The target was a sensor histidine kinase from Bacillota, or possibly one domain of it. The site lay mostly on its β-strands and took in some loops.

Target sequence: VDSLTKNISQILSVHFIENLNNDEDYLKINDSLADILKKYEILANQKKITVNNYILDENVYIGKTALKIILSNLISNAVKYTDVNGVINIGIVNDWLYIENSYGNNKISNMDKIFDVKFDLNKENSNGLGLYIASNILNNYNIEYKVLQDEEFFIFKIKIFS

Starting minibinder, 82 residues: DDEREVRARVRNIDDDDARWFDATATVRRDPDDPDRVFVEVRRRDGRAASFRARSTDSVFIPIANDDGELEAYRARLDYDDD

Structure prediction before any mutation:
């Protein structure tokens, strides 16, 4: 099981790296976020999640494929683990992108295990791959990231420009 | 339409030991999107940040510190309604 999971992650990481090396295009981050949030709009509405994008600068650009895949996995995770009537906040301060969600009943008790493929918050609809995939991609590109959890929010921050 | 001033509290998101401190917020409906509001959060020292958000009592804002560097804060808006 662990070796199969590692093989899947390595295959995804290699394919993603090849696409990044050929990705000369850039996208406005807000356009990428809008596309991603559209994919999850129905689920977010069913849970009555409020999504706030606080990125005011329309001229923030990212690599077309690499960061869009990372952002998609982070947003999917946020929608899955935000409780009913919860909030997802997205913002940039300095060169750090913050994606945070109000976890409600989904507080993580062991933050050291959230990047394991087998991680489970007692939810059966989790693939167990979202945060694992994101962390592998971030590590492969030497992108600095941190996770935090306070009394209300799970917070994922990524240093996207330096 | 209606502009409303509410009490707020703010806290630095990145500092586990940060305390909440008082601020005020001005909330005004977005005339182009009835599901959104414009919010300006102002600290006691006069520093302020403005953003457009869906109506909520817990928002994310960047505020400059004493050195002029932006820091990520959470603001809780204390509306008068129950």

The site mixed aromatic and aliphatic residues, such as Y54, V93, Y98 and F153, with charged ones, such as E100, D150, E152 and K157. Nothing was tested at the bench: all structures and outcomes here were computed. Each step made one swap in the template, the best binder so far, and was judged against it.

## Step 1: R74→N

Asparagine replaced R74 on binder strand 6. The starting design could not be placed reliably on the target, so the arginine's partners were unknown. The swap was predicted to be neutral, and the template stayed. The variant's placement was uncertain too, leaving no contacts to interpret.

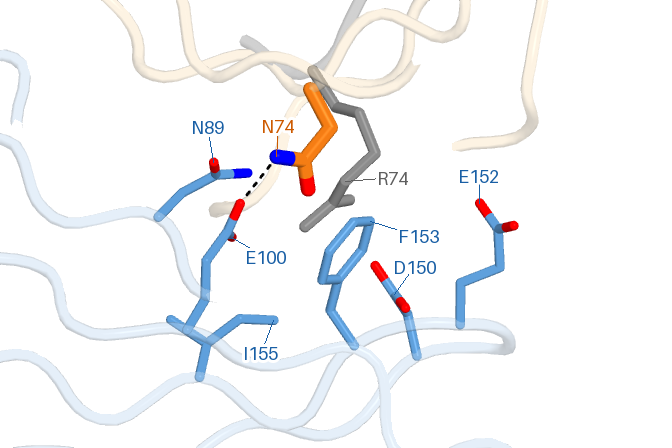
R74→N, with the old side chain in gray, the new one in orange, and target residues including E100, D150 and F153 in blue. Only one of the repeated predictions is pictured each time, with dashes for its possible hydrogen bonds; only those that persist from model to model count as bonds in the text.

## Step 2: P62→L

P62, on binder strand 5 and likewise without known partners, became leucine. Predicted affinity decreased, and the proline was kept. Neither design docked convincingly, so contacts could not explain the drop.

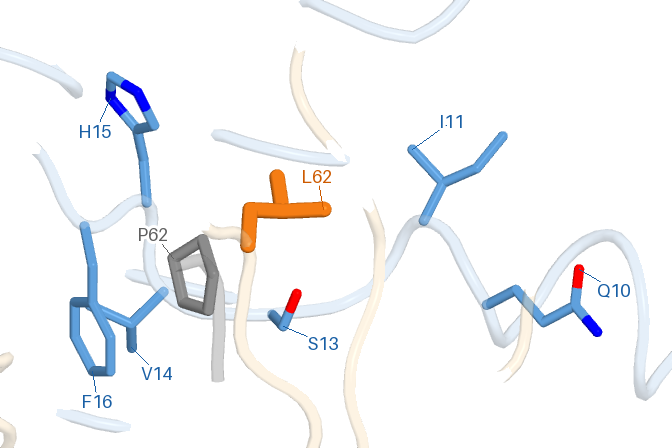
P62→L, with the old binder overlaid on the new pose, near target Q10, I11, V14 and F16.

## Step 3: F51→V

On binder strand 4, F51, whose contacts were also undefined, was swapped for valine. The modelled interface improved greatly, and this variant became the template. The binder now took up a definite position, with V51 against target Y54. Valine is compact and favors β-strands, so it may have fitted where the phenylalanine ring had obstructed docking.

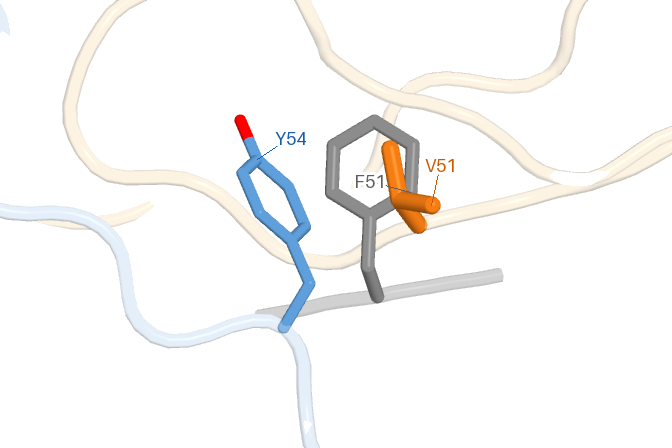
F51→V beside target Y54.

## Step 4: F60→P

Proline replaced F60 on binder strand 5, which had lain across target Y54, N89, G91, V93 and Y98. Predicted affinity fell sharply, and the swap was dropped. The variant had no dependable binding position. Proline removed both a broad aromatic surface and a backbone NH, probably harming the packing and the strand itself.

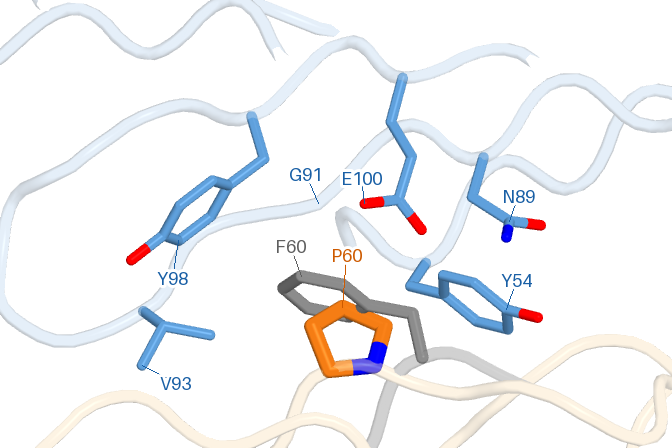
F60→P among target Y54, N89, G91, V93 and Y98.

## Step 5: D14→L

The binder's loop residue D14 became leucine. The aspartate had touched and hydrogen-bonded to target Y98 and formed a salt bridge with target K157. This variant was a much poorer predicted binder and was set aside. It no longer docked reliably, plausibly because leucine, though similar in shape, could supply neither polar interaction.

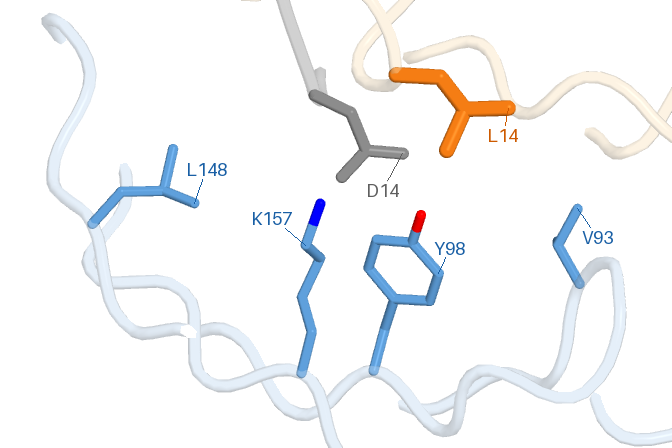
D14→L with target V93, Y98, L148 and K157.

## Step 6: A72→S

Serine took the place of A72, which rested on target V93 and Y98 from binder strand 6. The swap was predicted to be strongly deleterious, so alanine stayed. A single added hydroxyl left the binder's position unresolved. Burying a polar group without a hydrogen-bond partner is costly, which may have been the problem in this hydrophobic spot.

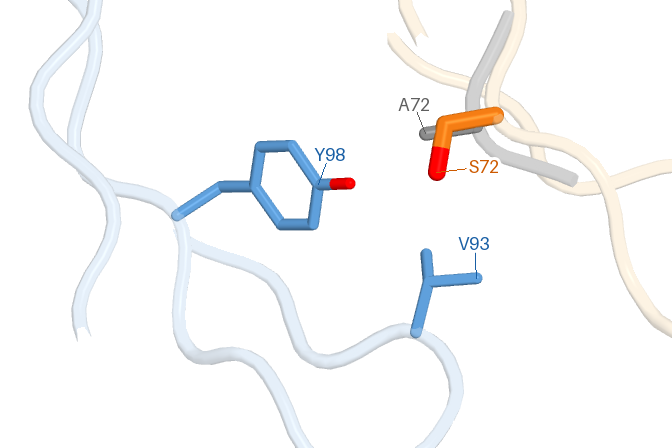
A72→S, with the variant overlaid on the earlier design's pose, beside target V93 and Y98.

## Step 7: P62→L

Leucine was tried again at binder position 62, now in the V51 template, where the proline touched target V93. The modelled interface deteriorated severely, and P62 remained. No credible docking emerged. Since leucine lost in both backgrounds, proline's compact ring or its restraint on the backbone probably mattered more than hydrophobicity alone.

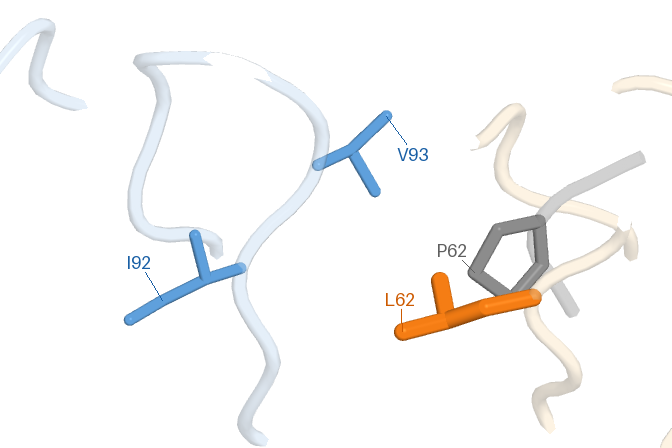
P62→L next to target I92 and V93.

## Step 8: S58→R

S58 on binder strand 5, which only grazed target Y54 and F153, became arginine. Predicted affinity rose, and R58 joined V51 in the template.

The arginine formed a salt bridge with target E152, hydrogen-bonded to the backbone of target N85 and lay against target V87 and F153, while its own backbone hydrogen-bonded to target N89. Elsewhere, binder R11 gained contacts with target D150 and E151, and binder W20 with E151, although binder R54 left target T50. Arginine's long stem and positive tip apparently suited a hydrophobic patch bordered by acidic residues.

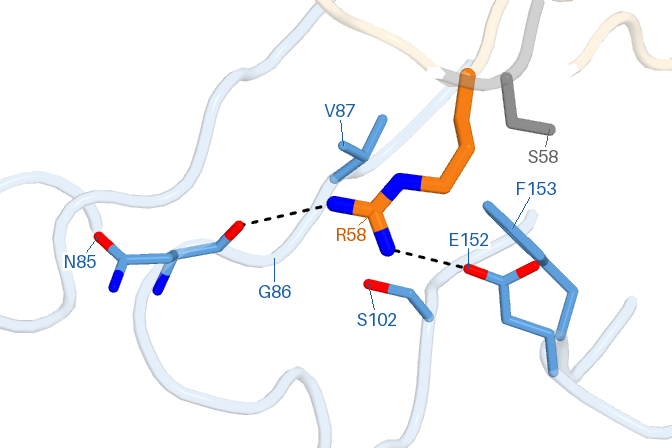
S58→R with target N85, V87, E152 and F153.

## Step 9: V59→I

V59, which leaned on target Y54 from binder strand 5, was enlarged to isoleucine. The result was a poorer predicted binder, and valine was retained. I59 still met the tyrosine, but binder F60 lost its backbone hydrogen bond to that residue, and binder R11 lost contacts with target D150 and E151. The extra carbon may have nudged the strand out of position.

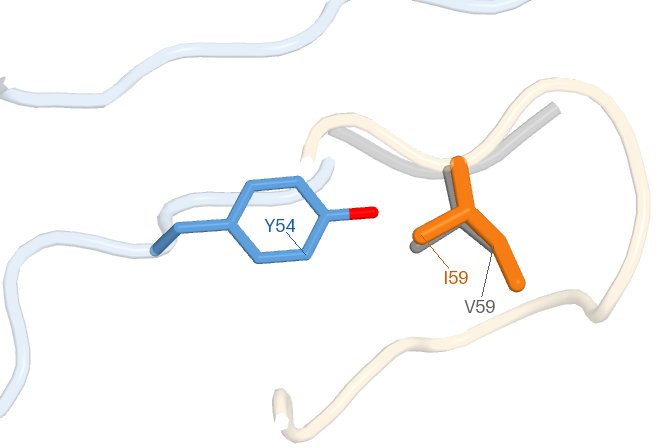
V59→I against target Y54.

## Step 10: R54→N

Asparagine replaced the binder's R54, a strand 4 residue whose backbone hydrogen-bonded to target N52. Predicted affinity was essentially unchanged, and the template kept arginine. N54 preserved the backbone bond, packed against N52, and added hydrogen bonds to it and to the backbone of target V51. These may merely have replaced bonds to water.

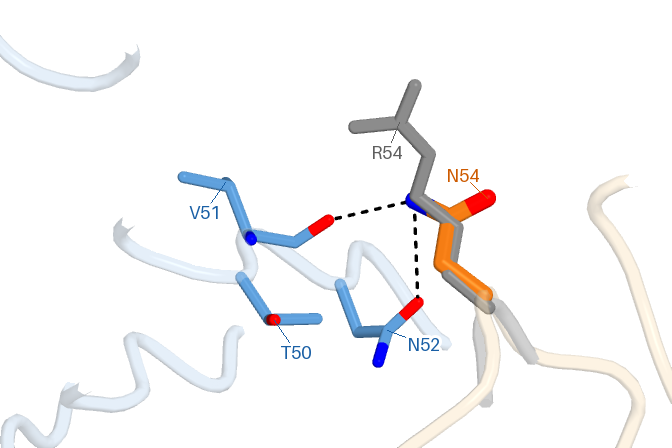
Binder R54→N with target T50, V51 and N52.

## Step 11: R54→Y

The same binder arginine, with its backbone link to target N52, was next changed to tyrosine. This swap was also predicted to be neutral and was not carried forward. The tyrosine kept the link and rested against N52. With such different side chains faring alike, the position seemed to contribute mainly through its backbone.

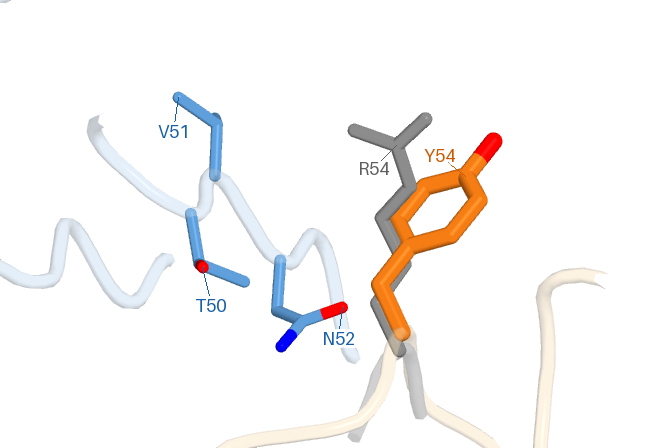
Binder R54→Y with target T50, V51 and N52.

## Step 12: R58→L

Leucine was substituted for binder R58, which had engaged target N85, V87, N89, E152 and F153. The modelled interface deteriorated, so the template held. Of those partners, L58 kept only F153. Binder R54 regained target T50, but binder V59 parted from target Y54. Hydrophobic contact alone apparently could not match arginine's reach, charge and hydrogen bonding.

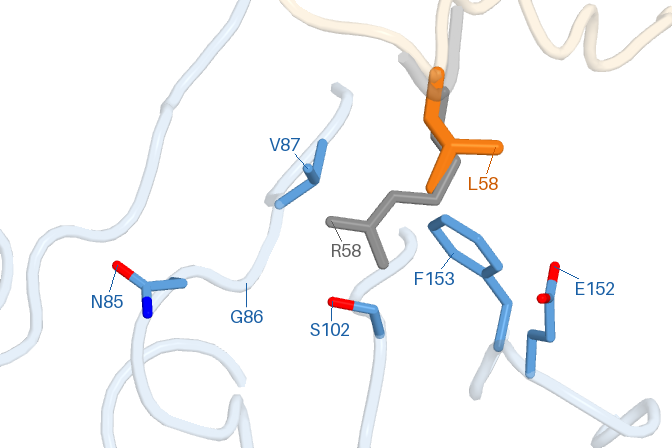
R58→L near target N85, V87, E152 and F153.

## Step 13: I13→W

I13, a binder loop residue nestled against target Y98 and I155, became tryptophan. Predicted affinity decreased steeply, and isoleucine stayed. The variant could not be positioned with any certainty. Both residues are hydrophobic, so the likeliest problem was an indole ring too large for the space.

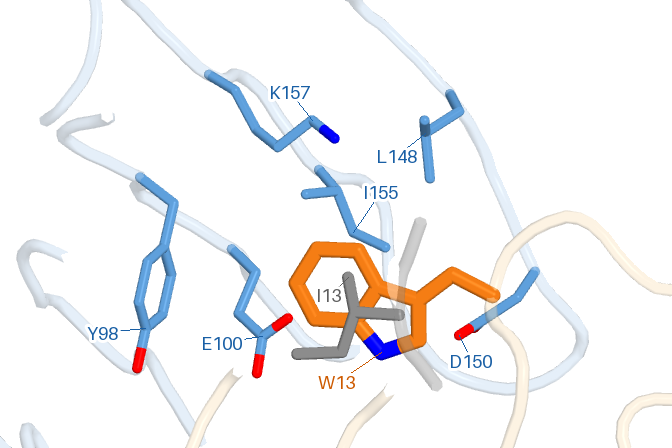
I13→W amid target Y98, L148, I155 and K157.

## Step 14: R58→E

Glutamate reversed the charge of binder R58, whose contacts included the salt bridge to target E152 and packing with target V87 and F153. The variant was a far poorer predicted binder and was discarded.

The binder shifted, with E58 touching and hydrogen-bonding to target Y54 while lying close to the negative charge of target E100. New contacts formed elsewhere, but binder V51 and A53 lost target Y54, and binder W20 lost target E151. Charge repulsion probably compounded the loss of arginine's interactions, which would explain a larger drop than with leucine.

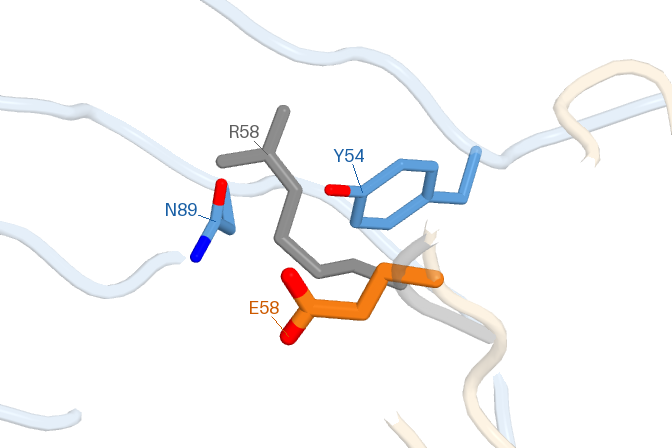
R58→E, with the old binder overlaid on the new pose, beside target Y54 and N89.

## Step 15: R74→V

Valine replaced R74 on binder strand 6. In this template, the arginine formed salt bridges with target E100 and D150 and lay against target F153. Predicted affinity fell heavily, and R74 was kept.

V74 made no lasting contact with the target. The binder moved, gaining contacts with target I55 and L56 but losing those made by its own W20, V51 and A53. The arginine likely anchored it to the acidic patch. Its removal in step 1 may have been neutral because that design had no settled interface to lose.

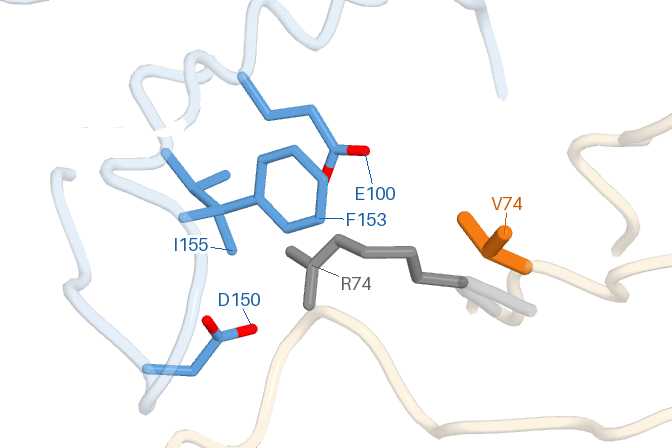
R74→V with target E100, D150, F153 and I155.

## What the predictions favored

The best design carried F51→V and S58→R. It was a far better predicted binder than the start, with a confidently modelled interface.

Final sequence: DDEREVRARVRNIDDDDARWFDATATVRRDPDDPDRVFVEVRRRDGRAASVRARSTDRVFIPIANDDGELEAYRARLDYDDD

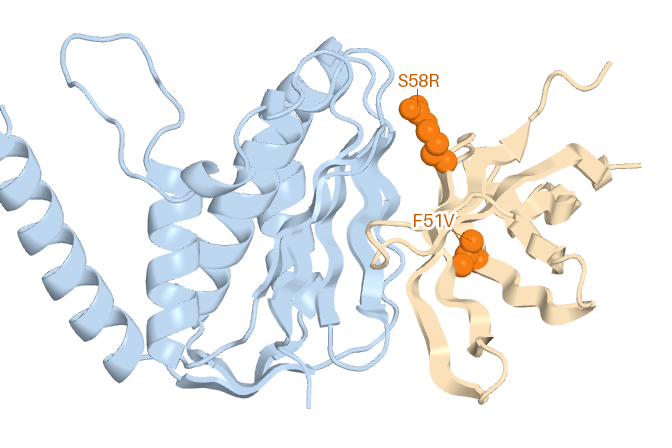
The whole final complex, with the target in pale blue, the binder in pale orange and the side chains changed by F51→V and S58→R as orange spheres.

Against this target, the predictions favored closely fitted hydrophobic side chains over target Y54, V93 and Y98. On the binder, that meant valines at 51 and 59, an aromatic F60, compact P62 and A72, and a medium-sized I13. They also favored complementary charges: long, positive R58 and R74 facing target E152, E100 and D150, and negative D14 facing target K157. Binder position 54, which bonded through its backbone, tolerated varied side chains.

The swaps to avoid were those that added bulk at binder positions 13, 51, 59 or 62, put a hydroxyl at 72 or proline at 60, removed the charge at 14, 58 or 74, or reversed it at 58.